The target is a 72-residue stretch of a LysR family transcriptional regulator from Pseudomonadota. The site is largely helical and takes in both ends of this chain. The binder is a 122-residue nanobody, numbered sequentially rather than by an antibody scheme.

Target sequence: MATDLDDLNDFVAVARARGFREAARTAGTSASRLSDTVRRLEAQLGVRLFNRTTRSVALTQAGQELLARLAP

Starting nanobody: QVQLQESGGGLVQAGGSLRLSCAASGSISSFNVMGWYRQAPGKEREFVATITSGGSTNYADSVKGRFTISRDNAKNTVYLQMNSLKPEDTAVYYCAVLDLGGARVIPGKKYWGQGTQVTVSS

Predicted starting complex, target first:
Amino acid sequence: MATDLDDLNDFVAVARARGFREAARTAGTSASRLSDTVRRLEAQLGVRLFNRTTRSVALTQAGQELLARLAP
Amino acid sequence: QVQLQESGGGLVQAGGSLRLSCAASGSISSFNVMGWYRQAPGKEREFVATITSGGSTNYADSVKGRFTISRDNAKNTVYLQMNSLKPEDTAVYYCAVLDLGGARVIPGKKYWGQGTQVTVSS
Repeated sequence: MATDLDDLNDFVAVARARGFREAARTAGTSASRLSDTVRRLEAQLGVRLFNRTTRSVALTQAGQELLARLAP
Repeated sequence: QVQLQESGGGLVQAGGSLRLSCAASGSISSFNVMGWYRQAPGKEREFVATITSGGSTNYADSVKGRFTISRDNAKNTVYLQMNSLKPEDTAVYYCAVLDLGGARVIPGKKYWGQGTQVTVSS
């Protein structure tokens, strides 16, 4: 499980925006920082959180489970 | 606006226990994560523990087995039970809340308390 609230905030931002560039623009940060955060979270958890294609960013099953654990 | 008020800090001998509380007032959504951080003199603020509104917890390795985070959602209050305290636990402990809001909230908003001093003497 992620240990830093900033990392969780970044994860949720990417999930809600459905894209790294969109999330970065809305959150006032860079796409590279968000990508680095996601890579760090994936390494810590040993799983992929997003499926990334040339056109889309979507949650994997593990990503959906993480988001569900954050939700009430 | 969310305001956070920590309490429960103090001076305790090594091996002792303390319980910290943090009450959040103001308007926060039910989709939030509460947590504790600490900062020792001359060091950067470090993660201690988090708890989701659904009750899932995460701890720093240095406190696992000794500290327990819990929350009362009706009171918007988070607690940190600190057992088997060591001198290296000496720090100012800060409450934090990440309010993730609804699906259109990008990014969530993070709030900090003013901190409460915990001093563990040998």

All structures and binding outcomes here are computed predictions, not laboratory measurements. Every substitution is made in the nanobody, and each design is compared with the current lead, initially the starting sequence.

## Design 1

Q: Phe31 in CDR1 rests against target Leu70, Ala71 and Pro72, while Asn58 in CDR2 hydrogen-bonds to the backbone of target Met1 and Ala2. Does changing both to Leu improve predicted binding?

A: No, it is a large regression, with no reliable pose. Leucine lacks both the broad aromatic face and the hydrogen-bonding amide, so either loss could matter.

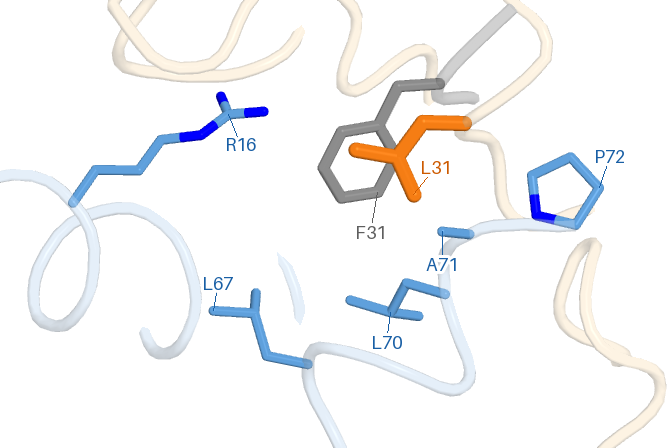
Phe31 to Leu near target Leu70, Ala71 and Pro72, with the old side chain gray, the new one orange and target residues blue. The close-ups each come from a single predicted structure, whose polar contacts are dashed; the text goes by what most predictions agree on, which may be fewer bonds.

## Design 2

Q: Ser53 in CDR2 meets target Pro72, and Leu98 in CDR3 lies against target Leu5 and Asn9. Do Ser53 to Phe and Leu98 to Gln tighten the predicted grip?

A: Seemingly not; it loosens greatly, and the placement becomes uncertain. Phenylalanine may crowd its spot, or polar glutamine may suit target Leu5 poorly.

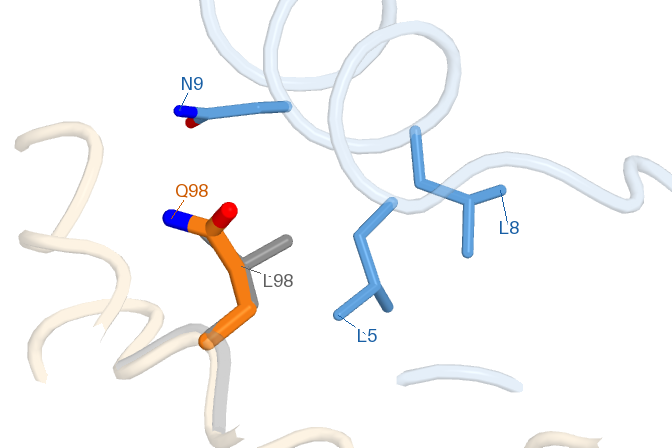
Leu98 to Gln, overlaid on the lead's pose, beside target Leu5, Leu8 and Asn9.

## Design 3

Q: Pro107 in CDR3 contacts target Ala27. If we swap in Pro107 to Thr, does the modelled hold change?

A: Yes, it weakens, and no dependable pose emerges. Threonine's hydroxyl may be a poor match for the nonpolar alanine.

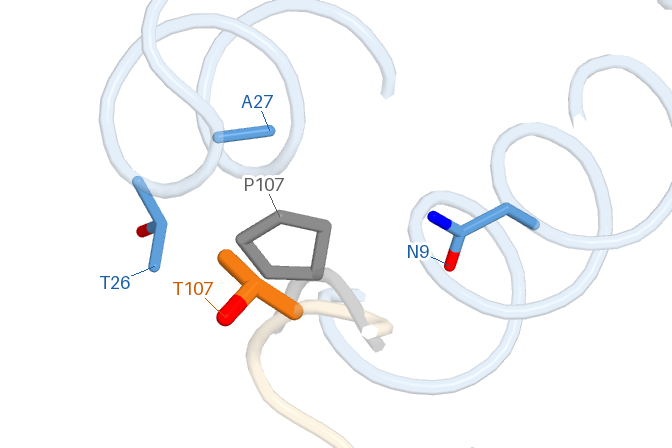
Pro107 to Thr, overlaid on the lead's pose, near target Asn9, Thr26 and Ala27.

## Design 4

Q: Phe31 covers target Leu70 to Pro72, Leu98 meets target Leu5 and Asn9, and Leu100 in CDR3 touches target Val12 while its backbone bonds to target Arg16. Are Phe31 to Ile, Leu98 to Pro and Leu100 to Ile tolerated?

A: No, much predicted affinity is lost, and the pose is unresolved. All three remain nonpolar, which suggests that shape matters too. Proline also removes a backbone NH and could distort the base of CDR3.

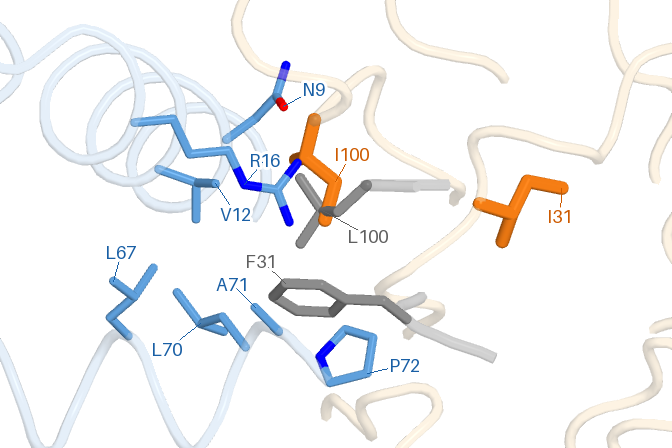
Leu100 to Ile and Phe31 to Ile, with target Val12, Arg16, Leu70 and Pro72.

## Design 5

Q: Gly54 in CDR2 grazes target Ala71 and Pro72. Lys110 in CDR3 lies along target Leu5 and forms a salt bridge with target Asp6. Would Gly54 to Asp and Lys110 to Leu help or hurt?

A: They hurt predicted binding badly, leaving no convincing pose. Leucine cannot make the salt bridge, and aspartate may strain a turn that suits glycine.

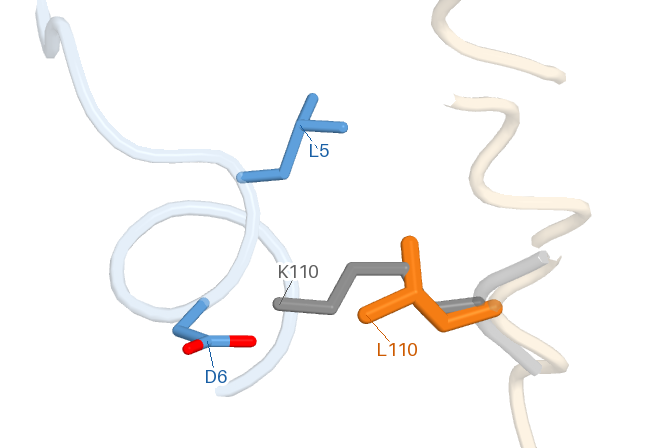
Lys110 to Leu, overlaid on the lead's pose, beside target Leu5 and Asp6.

## Design 6

Q: Ser53 touches target Pro72, and Leu100 meets target Val12 and Arg16. Are Ser53 to Val and Leu100 to Phe an improvement or a regression?

A: A predicted improvement, and both carry forward in the new lead. Phe100 keeps the Val12 contact and the backbone bond to Arg16, and also reaches target Leu8. Val53 only brushes Pro72. Elsewhere, Phe31 gains target Val12, while Val33 loses its packing with target Leu5 and Tyr37 its hydrogen bond there.

The larger ring plausibly covers the nonpolar helix face better, though its effect is not separated from that of Val53.

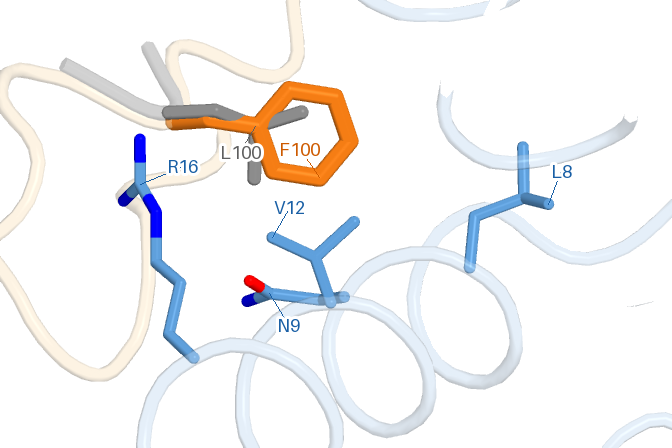
Leu100 to Phe among target Leu8, Asn9, Val12 and Arg16.

## Design 7

Q: Ser56 in CDR2 makes only glancing contact with target Arg69. Does the Ser56 to Gly variant hold on more tightly?

A: Seemingly not; its predicted grip is far looser and its position uncertain. So faint a contact hardly explains this, but glycine may leave CDR2 too flexible.

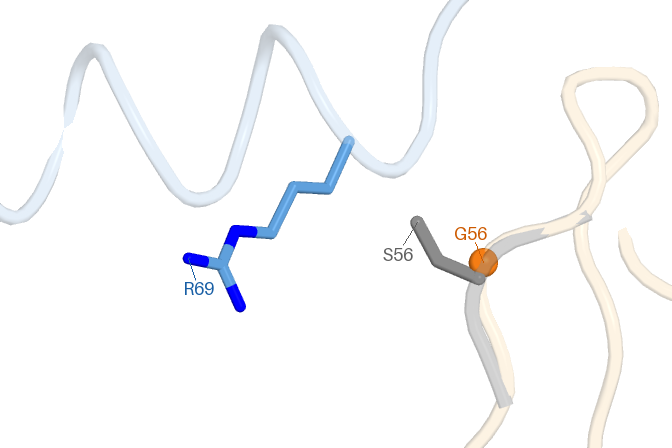
Ser56 to Gly beside target Arg69.

## Design 8

Q: Phe31 now spans target Val12, Arg16, Leu70, Ala71 and Pro72, while Ile106 in CDR3 just skims target Arg16 and Thr26. Do Phe31 to Met and Ile106 to Glu alter the hold?

A: Yes, the modelled hold is much weaker. Met31 keeps only Val12 and Leu70, and Glu106 stays marginal, forming no salt bridge with Arg16. New contacts from Val33 to target Leu5 and from Phe100 to target Leu70 do not compensate. A slim methionine seems unable to cover what the ring does, though the added charge may also cost something.

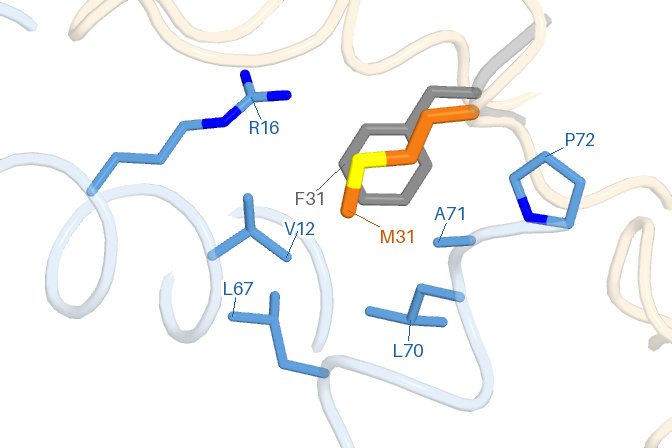
Phe31 to Met among target Val12, Arg16, Leu70, Ala71 and Pro72.

## Design 9

Q: Ser30 in CDR1 now grazes target Pro72, Tyr59 in CDR2 has no lasting target contact, and Ala103 in CDR3 brushes target Arg16. Are Ser30 to Glu, Tyr59 to Glu and Ala103 to Gly tolerated?

A: No, predicted affinity falls sharply. Yet Glu30 sits closer against Pro72, the other two contact the target much as before, and Phe47 and Asn58 gain contacts with target Ala2 and Thr3, respectively. The contacts do not explain the loss; added negative charge or a floppier CDR3 might.

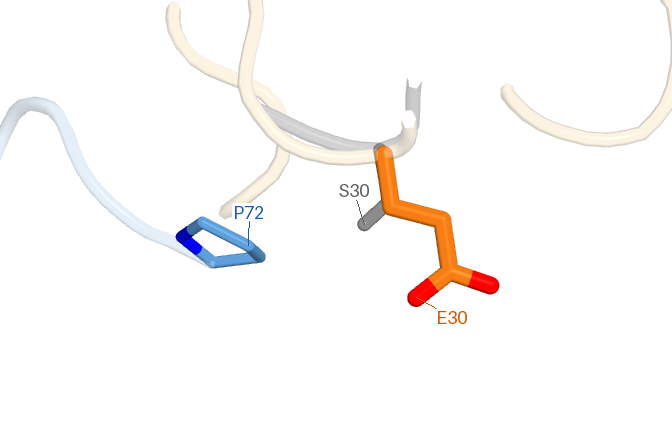
Ser30 to Glu beside target Pro72.

## Design 10

Q: Phe31 bridges target Val12, Arg16 and Leu70 to Pro72, and Val33 in CDR1 lightly touches target Leu5 and Leu70. Would Phe31 to Val and Val33 to Arg help or hurt?

A: They hurt greatly in the prediction, which finds no settled pose. Valine probably leaves a gap, while arginine would bring a bulky charge among leucines.

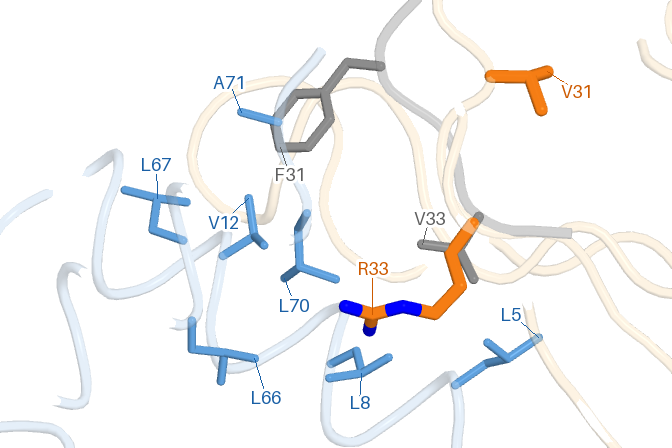
Phe31 to Val and Val33 to Arg, overlaid on the lead's pose, near target Leu5, Val12 and Leu70.

## Design 11

Q: Ser30 skims target Pro72, Ile106 skims target Arg16 and Thr26, and Pro107 meets target Ala27. How do Ser30 to Asn, Ile106 to Val and Pro107 to Leu compare with the current lead?

A: They improve predicted binding, and all three join the lead. Asn30 settles against Pro72, Val106 nestles among target Ala13, Ala23 and Thr26, and Leu107 keeps Ala27 while adding target Asn9. The smaller valine may seat better on this alanine-rich surface while leucine extends the coverage, but no one substitution can take the credit.

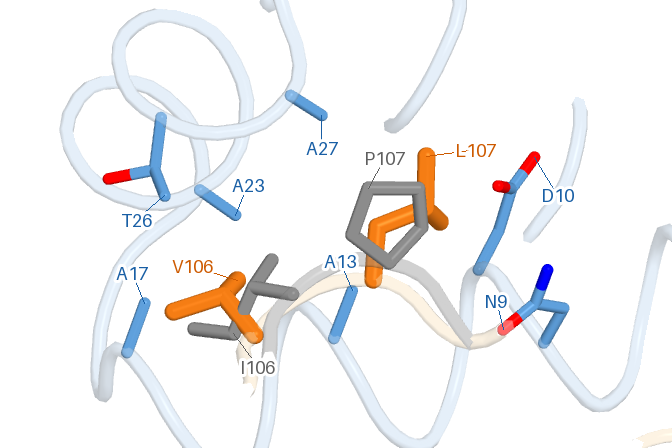
Ile106 to Val and Pro107 to Leu, with target Asn9, Ala13, Ala23, Thr26 and Ala27.

## Design 12

Q: Val106 sits among target Ala13, Ala23 and Thr26. Does Val106 to Gly strengthen the grip?

A: Seemingly not; the computed grip loosens greatly. Gly106 loses Ala23 and only grazes Ala13 and Thr26. Farther away, Val53 leaves target Pro72, and framework residues Tyr37 and Phe47 trade target Thr3 for its neighbours. This lone substitution suggests that position 106 needs a side chain to fill the space and steady the loop.

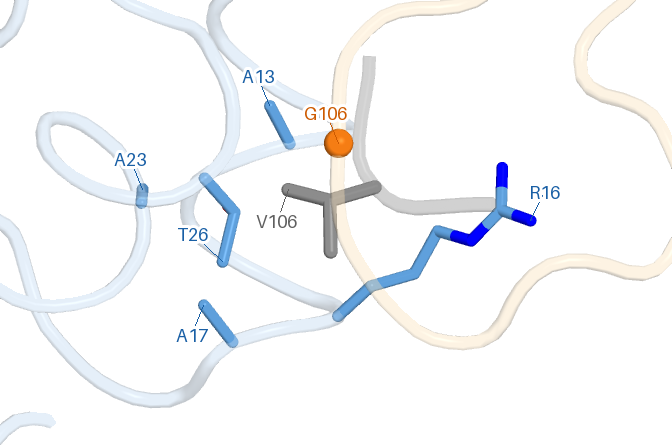
Val106 to Gly near target Ala13, Ala23 and Thr26.

## Design 13

Q: Thr52 in CDR2 rests on target Leu70, and Leu107 on target Asn9 and Ala27. If we swap in Thr52 to Asp and Leu107 to Met, does the hold differ?

A: Yes, it is predicted to be far weaker. Asp52 trades Leu70 for a salt bridge with target Arg69, and Met107 trades Asn9 for target Ala13. Despite some gains elsewhere, Asn30 loses target Pro72, and Phe31 loses target Val12 and Arg16. The salt bridge may not repay this disturbed packing, though either substitution could be responsible.

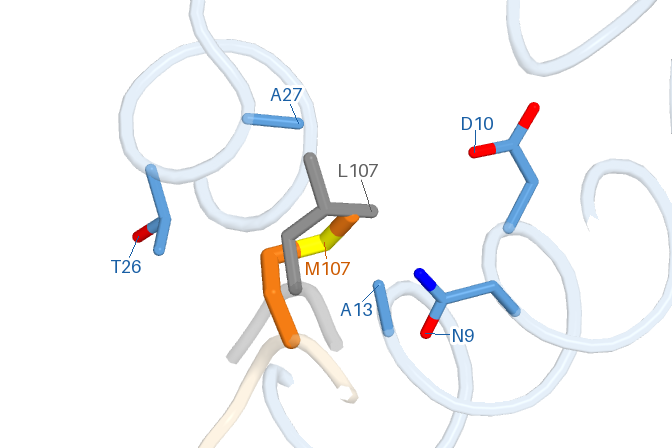
Leu107 to Met near target Asn9, Ala13 and Ala27.

## Design 14

Q: Thr52 in the current lead lies against target Leu70. Is Thr52 to Ala tolerated without loss of affinity?

A: Yes, predicted affinity even improves, and this becomes the current lead. Ala52 still contacts Leu70, so no new partner explains the gain. A small side chain without a hydroxyl may simply fit more comfortably against the leucine.

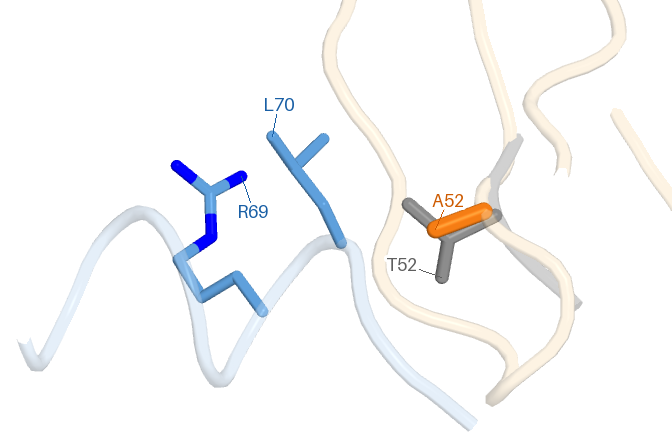
Thr52 to Ala beside target Arg69 and Leu70.

## Design 15

Q: Phe100 covers target Val12 and Leu70. In CDR3, its backbone and that of Val105 bond to target Arg16, and the Gly108 backbone bonds to target Asn9. Would Phe100 to Gln, Val105 to Trp and Gly108 to Leu help or hurt?

A: They hurt predicted binding severely, and no trustworthy pose results. Glutamine gives up nonpolar surface, while the two bulkier residues could push the loop off its backbone hydrogen bonds.

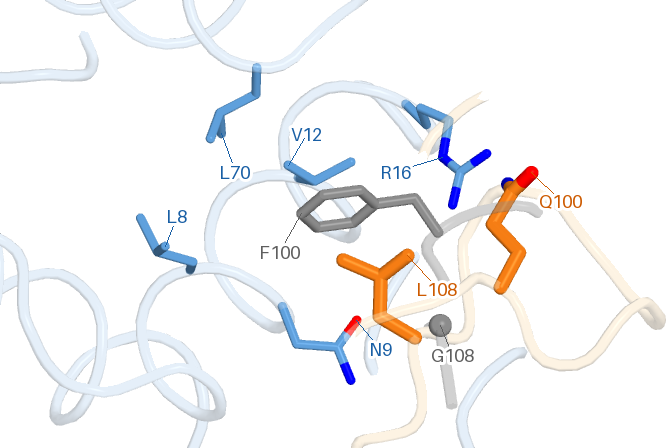
Phe100 to Gln and Gly108 to Leu, overlaid on the lead's pose, near target Asn9, Val12, Arg16 and Leu70.

## Design 16

Q: Leu98 meets target Leu5 and Asn9, Phe100 target Val12, Arg16 and Leu70, and Leu107 target Asn9 and Ala27. Are Leu98 to Ser, Phe100 to Ile and Leu107 to Gly an improvement or a regression?

A: A large predicted regression, without a clear pose. Each substitution shrinks a nonpolar side chain, so together they probably strip too much packing from CDR3.

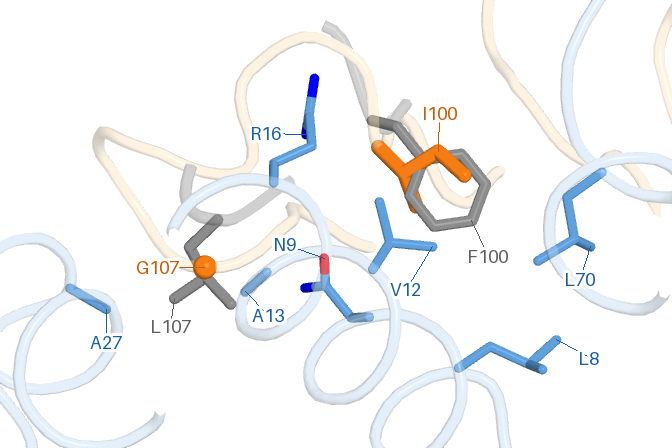
Phe100 to Ile and Leu107 to Gly, overlaid on the lead's pose, near target Asn9, Val12, Ala27 and Leu70.

## Design 17

Q: Asn32 in CDR1 only brushes target Leu70. Does the Asn32 to Ile variant hold on more tightly?

A: Seemingly not; the modelled grip is far weaker and the placement unreliable. The faint contact does not account for this. Asparagine may help shape the loop that presents Phe31.

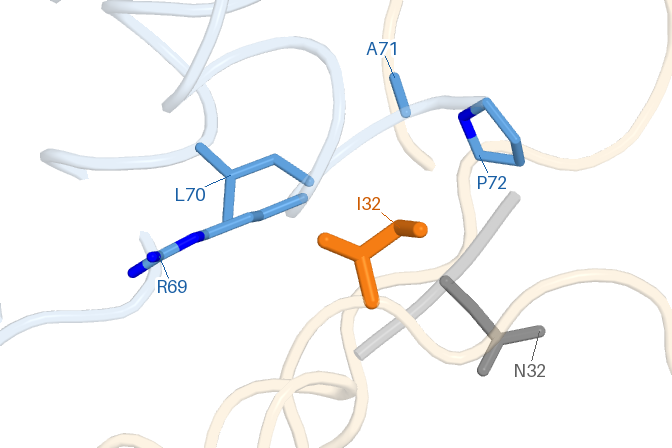
Asn32 to Ile near target Arg69, Leu70, Ala71 and Pro72.

## What the target wants

The best overall is design 14, which carries Ser30 to Asn, Thr52 to Ala, Ser53 to Val, Leu100 to Phe, Ile106 to Val and Pro107 to Leu. It is predicted to bind far better than the start, with a confidently modelled interface.

Final nanobody: QVQLQESGGGLVQAGGSLRLSCAASGSISNFNVMGWYRQAPGKEREFVATIAVGGSTNYADSVKGRFTISRDNAKNTVYLQMNSLKPEDTAVYYCAVLDFGGARVVLGKKYWGQGTQVTVSS

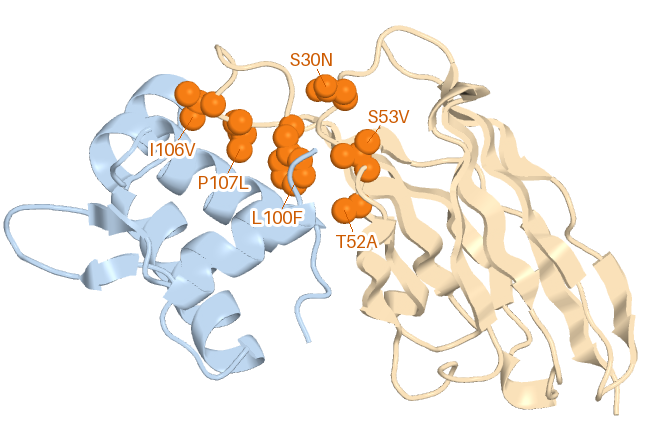
The final complex, with the target pale blue, the nanobody pale orange and the side chains that differ from the start as orange spheres.

The predictions favor aromatic rings at binder positions 31 and 100, over target Val12 and Leu70, and aliphatic side chains at 98, 106 and 107, against target Leu5, Ala13, Ala23 and Ala27. They favor a small nonpolar residue at 52, beside target Leu70. Most of these preferences come from combined substitutions; those at 52, 106 and 107 also have support from single ones.

The favored design also keeps its polar anchors. The CDR3 backbone at 100 to 102, 105 and 106 bonds to target Arg16, Gly108 bonds to target Asn9, and Lys110 pairs with target Asp6. Tyr37, Phe47 and Asn58 hold the target's N-terminal end, while Asn30 and Val53 meet its last residue, Pro72.

The predictions argue against glycine at 56 or 106, threonine at 107 and isoleucine at 32, each unfavorable alone. Every design that replaces Phe31 or Leu98, or adds an acidic residue, also fares much worse, though always alongside other substitutions.